Side-chain swaps in a minibinder for integration host factor subunit beta

The target was bacterial integration host factor subunit beta: MNKTELIEKLAKENVITRRESEKVINIVIDTIQKALKKREDVKISGFGRWFVNHRKGRVVKNPQTGEKITIHSFYIPTFRPAKQLKNILRSS

The starting minibinder had this sequence: SSSEKKALSLLLAIGLIGTLMSHAILLAFAESEEERREVESEIDEAMDWMEFLDLSEDTIREGLRKVSEMEKVGDPEAVARMKRFFERKLERKQ

Folding the sequences together gives this model.
């Protein structure tokens, strides 16, 4: 199932237009992305958590040349599913 | 329903593929053995989740493409392991 198929399924099952379904899905996705840009967690109980990992910059030495290299800090978005979802998927 | 479980699997896969890509980078930049073990444990958990998912062939191919993009920046052994996972999953679909 891809994004287009998800949009169609949501519209059919909730008796709304395809355009309305697409708008809802895009708003949810956009809201999560904006929160992660601000370094804010998004937790949906029973589903999962999006958060941002931070890695501090550091100076390391190249073992072959002895030259010092600066590795800059960075932020990495991560998703972790709620463990309860295994029960839902396992029963199939 | 089966259709609902497929929708859930897609949503989880999108997030988990992103986690695999991010953790290939995190592992390449790990500063201590303790940090390496923590990152590797999170990779293991994400891959265990991916094993439970009923993924479409398109999703598996996209996952393989995305983790392959990490070859230049990610930990080589982690990327190779992730690629092998998706390759095996693709073989089972064919």
């Amino acid at each position: 199932m891809n994004k287009t198929e998800l949009i169609e399924k949501l519209a059919k099952e909730n008796v709304i237009t395809r355009r309305e379904s697409e708008k809802v899905i895009n708003i949810v996705i956009d809201t999560i992305q904006k929160a992660l840009k601000k370094r804010e967690d998004v937790k949906i109980s029973g589903f999962g958590r999006w958060f941002v990992n931070h890695r501090k910059g550091r100076v390391v030495k190249n073992p072959q040349t002895g030259e010092k290299i600066t590795i800059h800090s960075f932020y990495i978005p991560t998703f972790r599913p709620a463990k309860q979802l295994k029960n839902i998927l396992r029963s199939s | 329903s089966s259709s609902e479980k497929k929708a859930l699997s897609l949503l989880l896969a999108i997030g988990l593929i992103g986690t695999l890509m991010s953790h290939a980078i995190l592992l390449a930049f790990a500063e201590s053995e303790e940090e390496r073990r923590e990152v590797e444990s999170e990779i293991d958990e994400a891959m265990d989740w991916m094993e439970f998912l009923d993924l479409s062939e398109d999703t598996i191919r996209e996952g393989l493409r995305k983790v392959s993009e990490m070859e230049k920046v990610g930990d080589p052994e982690a990327v190779a392991r992730m690629k092998r996972f998706f390759e095996r999953k693709l073989e089972r679909k064919q």

Every structure and binding outcome below was computed, and none was measured.

The first mutant, Ala7→Glu, was predicted to diminish binding. Ala7, in the binder's first helix, had rested against the target's Met1. With glutamate there, the complex could not be modelled reliably, perhaps because a longer, charged side chain fitted poorly into that close contact. The starting design remained the parent.

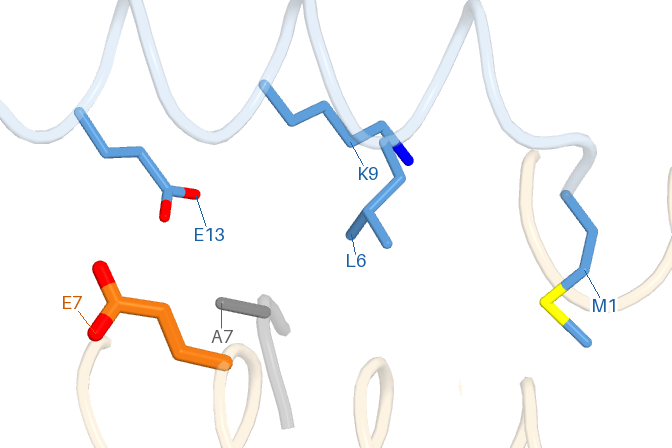
Ala7→Glu is shown with the old side chain in gray, the new one in orange and the target's Met1, Leu6, Lys9 and Glu13 in blue. Throughout, dashed lines are the polar contacts of just the one model drawn; the text counts only contacts that most of the models share.

Together, Leu8→Met, Leu11→Phe, Leu26→Ile and Leu53→Lys were predicted to destabilize the complex and were dropped. Leu8 and Leu11 had shared the target's Phe47, Leu26 had met its Arg55 and Ile76, and Leu53 had only grazed its Leu89. Reshaping this nonpolar surface may have spoiled the fit, but no dependable structure emerged to show how.

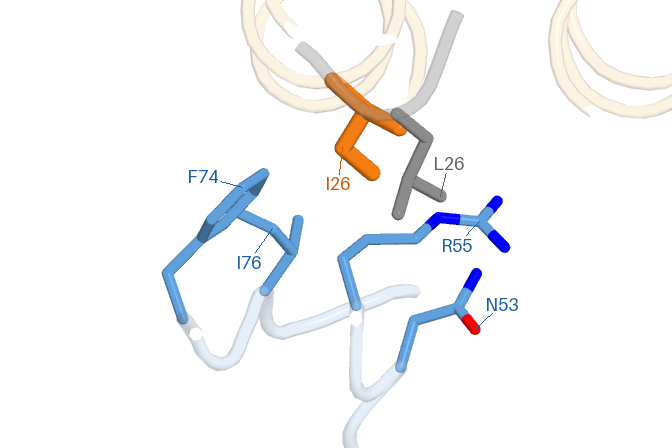
Leu26→Ile is shown with the target's Asn53, Arg55, Phe74 and Ile76.

Trp49→Phe, in the second helix, was expected to give a weaker binder. The tryptophan had spanned the target's Pro81, Ala82, Lys83, Leu85 and Lys86, and the mutant's placement was uncertain. Phenylalanine is also aromatic, but its single ring probably covered too little of this patch. Trp49 stayed.

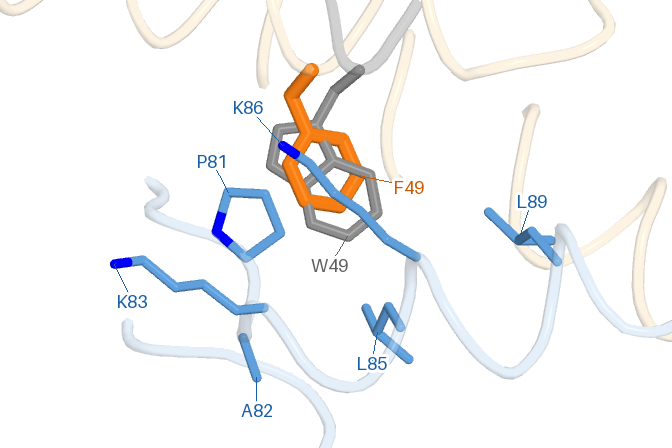
Trp49→Phe is shown with the target's Pro81, Ala82, Lys83, Leu85, Lys86 and Leu89.

The combination of Ala7→Ser, Leu10→Ile, Leu26→Glu and Glu31→Gly was predicted to be deleterious and was set aside. Ala7 and Leu10 had both touched the target's Met1. Glu26 put a charge where leucine had met the target's Ile76, and Gly31 could not keep the salt bridge to its Arg58. Without a trustworthy model, no one swap could be blamed.

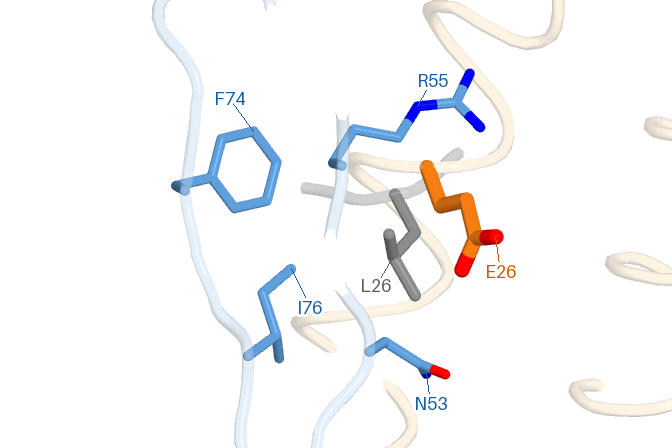
Leu26→Glu is shown with the target's Asn53, Arg55, Phe74 and Ile76.

Pairing Leu10→Phe with Phe52→Asp was predicted to boost binding greatly. Leu10 had reached the target's Met1 and Asn2, and the broader ring extended this to Lys3 and Leu6. In the second helix, Asp52 formed salt bridges with the target's Lys86 and Arg90, where phenylalanine had merely lain against them. The binder's Asp48 also paired with that lysine, while its Trp49 and Leu53 settled against the target's Leu89. Either swap could have driven the gain, and both entered the new parent.

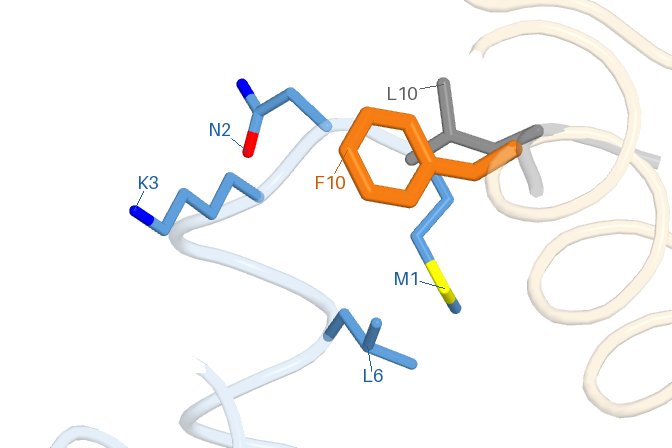
Leu10→Phe is shown with the target's Met1, Asn2, Lys3 and Leu6.

Glu4→Asp, near the start of the first helix, was predicted to stabilize the complex. Glu4 had hardly reached the target's Lys9, whereas Asp4 formed a salt bridge with it, though close to the like charge of the target's Glu13. The shorter side chain apparently positioned its carboxylate better, outweighing contacts lost by the binder's Ile25 and Phe29. This mutant became the parent.

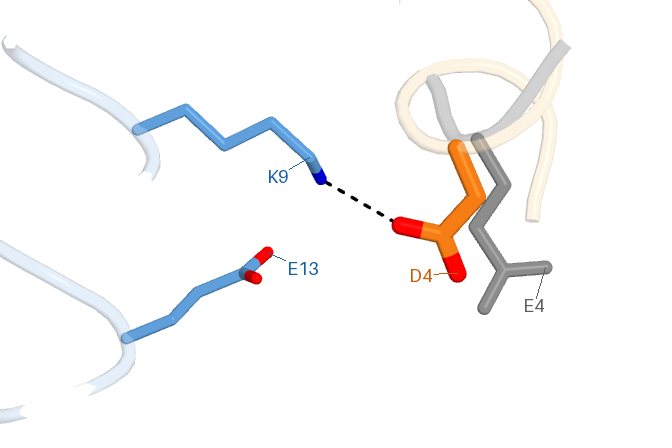
Glu4→Asp is shown with the target's Lys9 and Glu13.

With Phe10→Leu and Asp52→Phe, the design was expected to be a much weaker binder. Leu10 fell short of the target's Lys3, the salt bridges to its Lys86 and Arg90 disappeared, and the binder's Trp49 and Leu53 drew away from its Leu89. This reversal confirmed the predicted value of the earlier pair without separating its members. The parent kept Phe10 and Asp52.

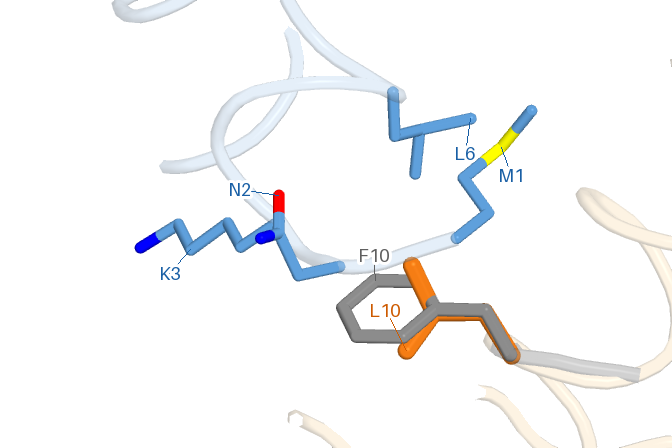
Phe10→Leu is shown with the target's Met1, Asn2, Lys3 and Leu6.

A mutant combining Phe10→Tyr, Ser22→Asn, Glu31→Leu and Asp52→Leu was predicted to be beneficial. Tyr10 preserved the phenylalanine's contacts. Asn22, like serine, hydrogen-bonded to the backbone of the target's Pro77, though it no longer leaned on Ile76. In the loop after the first helix, Leu31 exchanged a salt bridge with the target's Arg58 for packing against Arg55. Leu52 likewise gave up its salt bridges and lay against the target's Lys86 and Leu89.

The binder's Leu16, His23 and Leu26 also gained contacts with the target's Phe79, Ile76 and Phe74, respectively. Added packing may thus have more than repaid the lost charge pairs, although no swap could be credited alone. All four passed into the new parent.

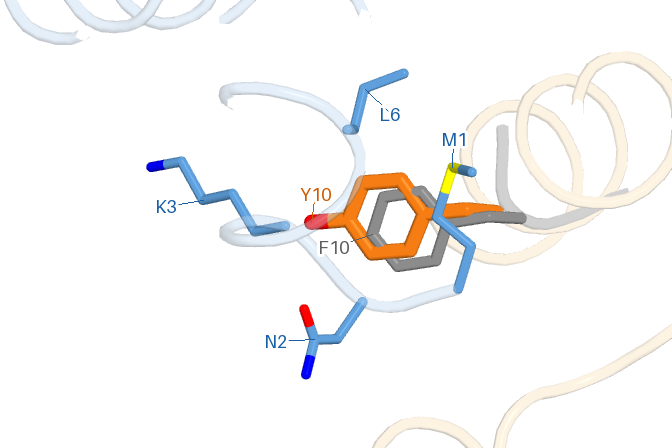
Phe10→Tyr is shown with the target's Met1, Asn2, Lys3 and Leu6.

Leu31→Tyr was predicted to be neutral. Tyrosine left the target's Arg55 for Val60 and Ile71 and hydrogen-bonded to the backbone of its Lys61. Elsewhere, the binder's His23 lost the target's Ile76, and its Glu42 lost a salt bridge to the target's Arg80. Gains and losses seemed to cancel, and Leu31 was retained.

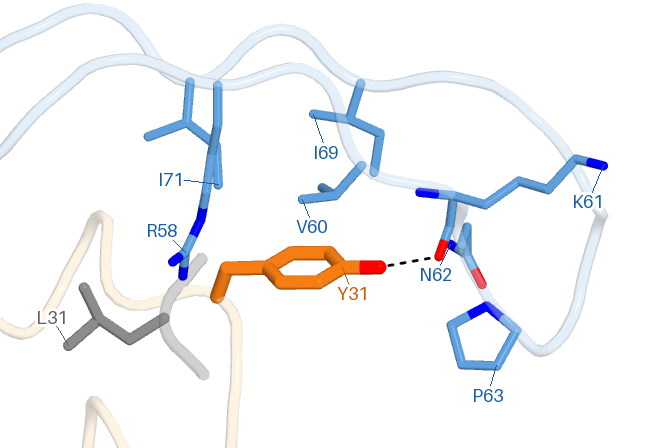
Leu31→Tyr is shown with the target's Arg58, Val60, Lys61 and Ile71.

The neighboring swaps Leu52→Phe and Leu53→Phe were predicted to destabilize the complex severely and were rejected. Phe53 still met the target's Leu89, but Phe52 traded that residue for Arg90. The binder's Trp49 also lost touch with the target's Leu89, and its Leu8 with the target's Ile88. Two bulky rings side by side may have kept the target's last helix from seating closely.

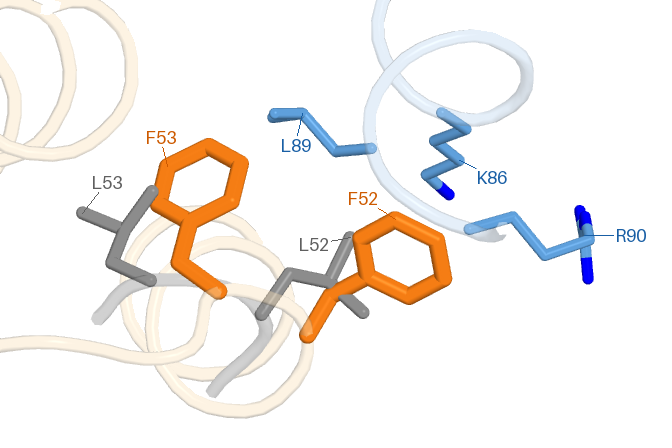
Leu52→Phe and Leu53→Phe are shown with the target's Lys86, Leu89 and Arg90.

Ser56→Ile with Asp58→Thr was predicted to diminish binding sharply. Ser56, in a loop, had hydrogen-bonded to the backbone of the target's Met1, and Asp58, in the third helix, to its Asn2. The mutant had no well-defined bound structure. Isoleucine lacks a hydroxyl and threonine a carboxylate, so this polar hold on the target's N-terminus may have failed. The parent was unchanged.

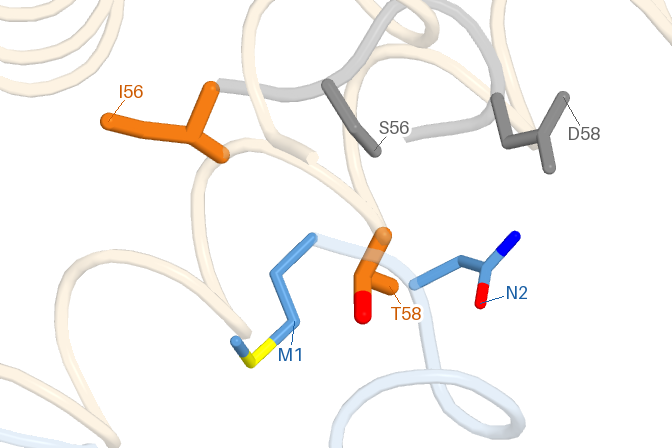
Ser56→Ile and Asp58→Thr are shown by the target's Met1 and Asn2, with the mutant overlaid on the parent's pose.

Ser3→Glu and Tyr10→Leu together were expected to make a weaker binder. Ser3 had hydrogen-bonded to the target's Lys9, which glutamate only brushed despite its opposite charge. Leu10 again missed the target's Lys3, which both aromatic residues had reached. Either loss could have mattered, and neither swap was kept.

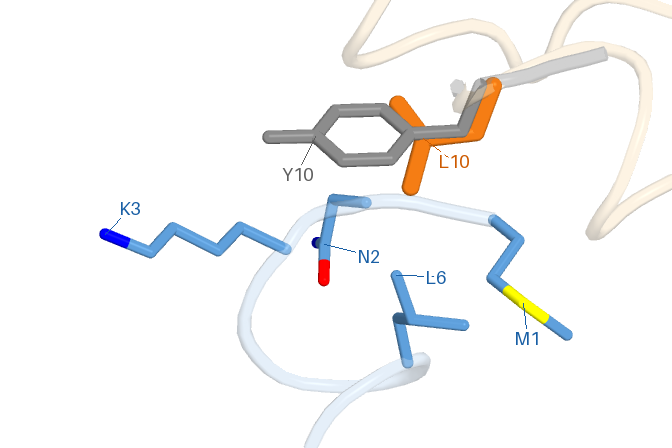
Tyr10→Leu is shown with the target's Met1, Asn2, Lys3 and Leu6.

For Phe29→Trp, predicted binding was essentially unchanged. Both rings at this loop position lay against the target's Phe74, and the larger one found no new partner. The parent kept Phe29.

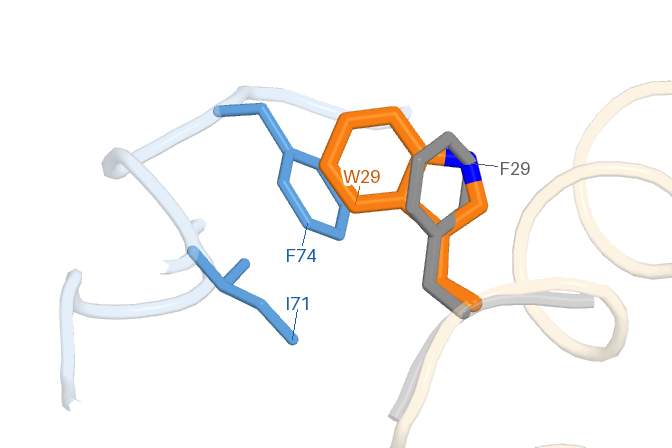
Phe29→Trp is shown with the target's Ile71 and Phe74.

His23→Lys, in the first helix, was predicted to have little effect. Histidine had touched the target's Ile76 and Thr78; lysine kept the former contact and hydrogen-bonded to the latter. The binder's Glu35 meanwhile lost a salt bridge to the target's Arg55, possibly offsetting any gain. His23 stayed.

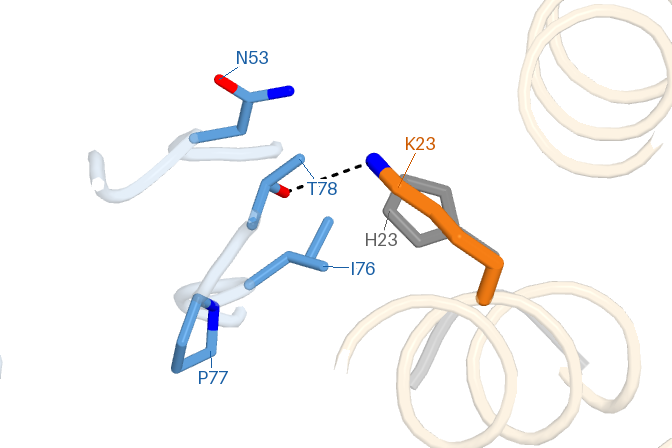
His23→Lys is shown with the target's Asn53, Ile76, Pro77 and Thr78.

Combining Leu11→Phe, Leu16→Asn, Leu31→Met and Asp58→His was predicted to be strongly deleterious, and the mutant was discarded. Leu11 had fitted against the target's Leu6 and Phe47, Leu16 against its Phe79 and Pro81, and Leu31 against its Arg55, while Asp58 had bonded to its Asn2. No convincing complex was obtained. Crowding at position 11, a polar amide on a nonpolar patch and the lost carboxylate were all plausible causes.

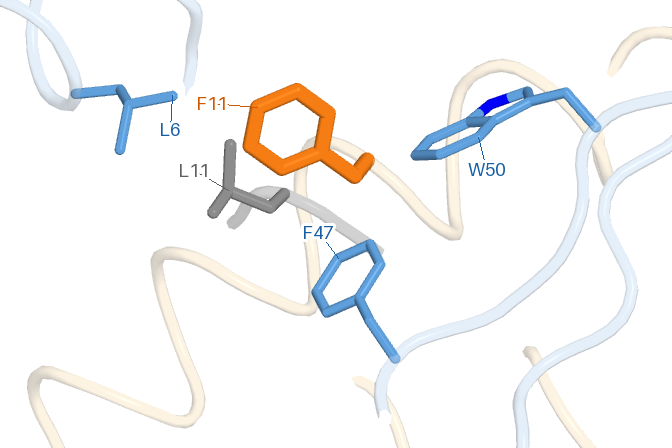
Leu11→Phe is shown with the target's Leu6, Phe47 and Trp50.

Glu42→Gln, in the second helix, was predicted to be neutral and was not adopted. Its salt bridge with the target's Arg80 became a hydrogen bond, and the binder's Glu45 took over the charge pairing. A neighboring acid could apparently stand in for the one removed.

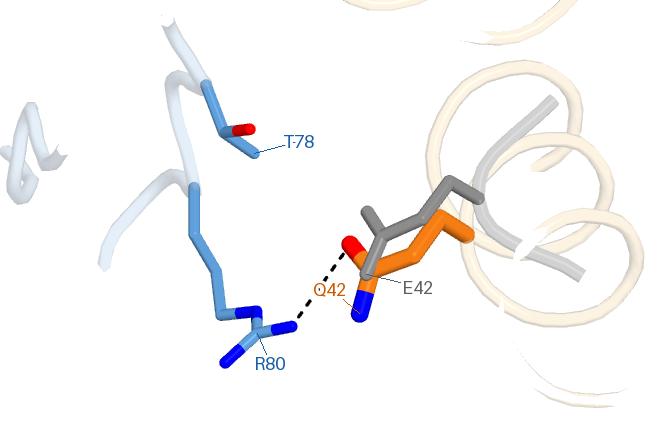
Glu42→Gln is shown with the target's Thr78 and Arg80.

The pair Leu8→Tyr and Trp49→Met was expected to give a far weaker binder and was dropped. Leu8 had nestled among the target's Phe47, Leu85, Ile88 and Leu89, and Trp49 had covered the adjoining surface. The mutant could not be placed with confidence. Tyrosine may have overfilled one site, while methionine, like phenylalanine before it, may have been too small for the other.

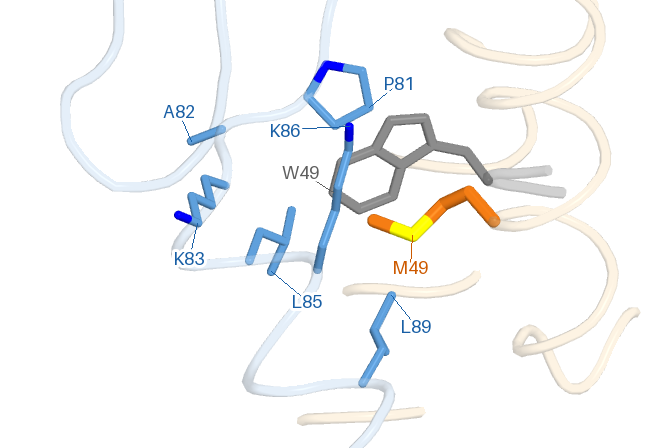
Trp49→Met is shown with the target's Pro81, Ala82, Lys83, Leu85, Lys86 and Leu89.

The best design was therefore the eighth mutant, which differed from the start by Glu4→Asp, Leu10→Tyr, Ser22→Asn, Glu31→Leu and Phe52→Leu. It had a confidently modelled interface and was expected to be a much stronger binder than the starting design.

Its sequence was: SSSDKKALSYLLAIGLIGTLMNHAILLAFALSEEERREVESEIDEAMDWMELLDLSEDTIREGLRKVSEMEKVGDPEAVARMKRFFERKLERKQ

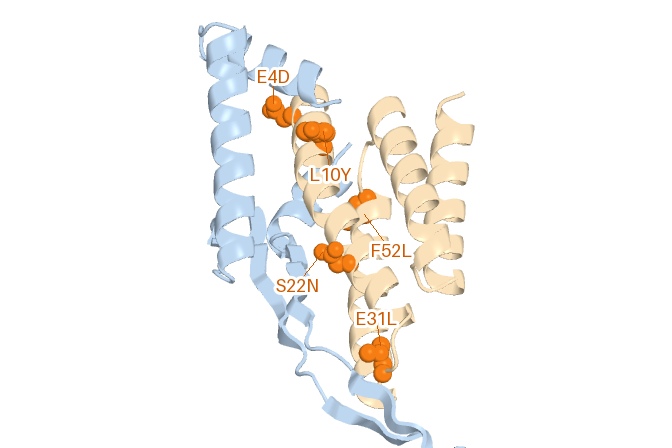
The whole final complex is shown with the target in pale blue, the binder in pale orange and the side chains that differ from the start as orange spheres.

For this target, the predictions favored a nonpolar core of binder leucines at 8, 11, 12 and 16 against the target's Phe47, Phe79, Pro81 and Leu85, with a broad tryptophan at 49 beside them. Leucines at binder positions 52 and 53 suited the target's Leu89, and aspartate at 52 was also compatible with good predicted binding. At the target's N-terminal end, they favored a small alanine at binder position 7, an aromatic ring at 10, Ser3 and Asp4 facing the target's Lys9, and hydrogen bonds from Ser56 and Asp58. Several of these preferences rested on combined swaps.

Binder positions 23, 29, 31 and 42 each tolerated an alternative. The predictions argued against glutamate at 7, a smaller residue at 49, paired phenylalanines at 52 and 53 and, less certainly, aromatic or polar replacements for the core leucines.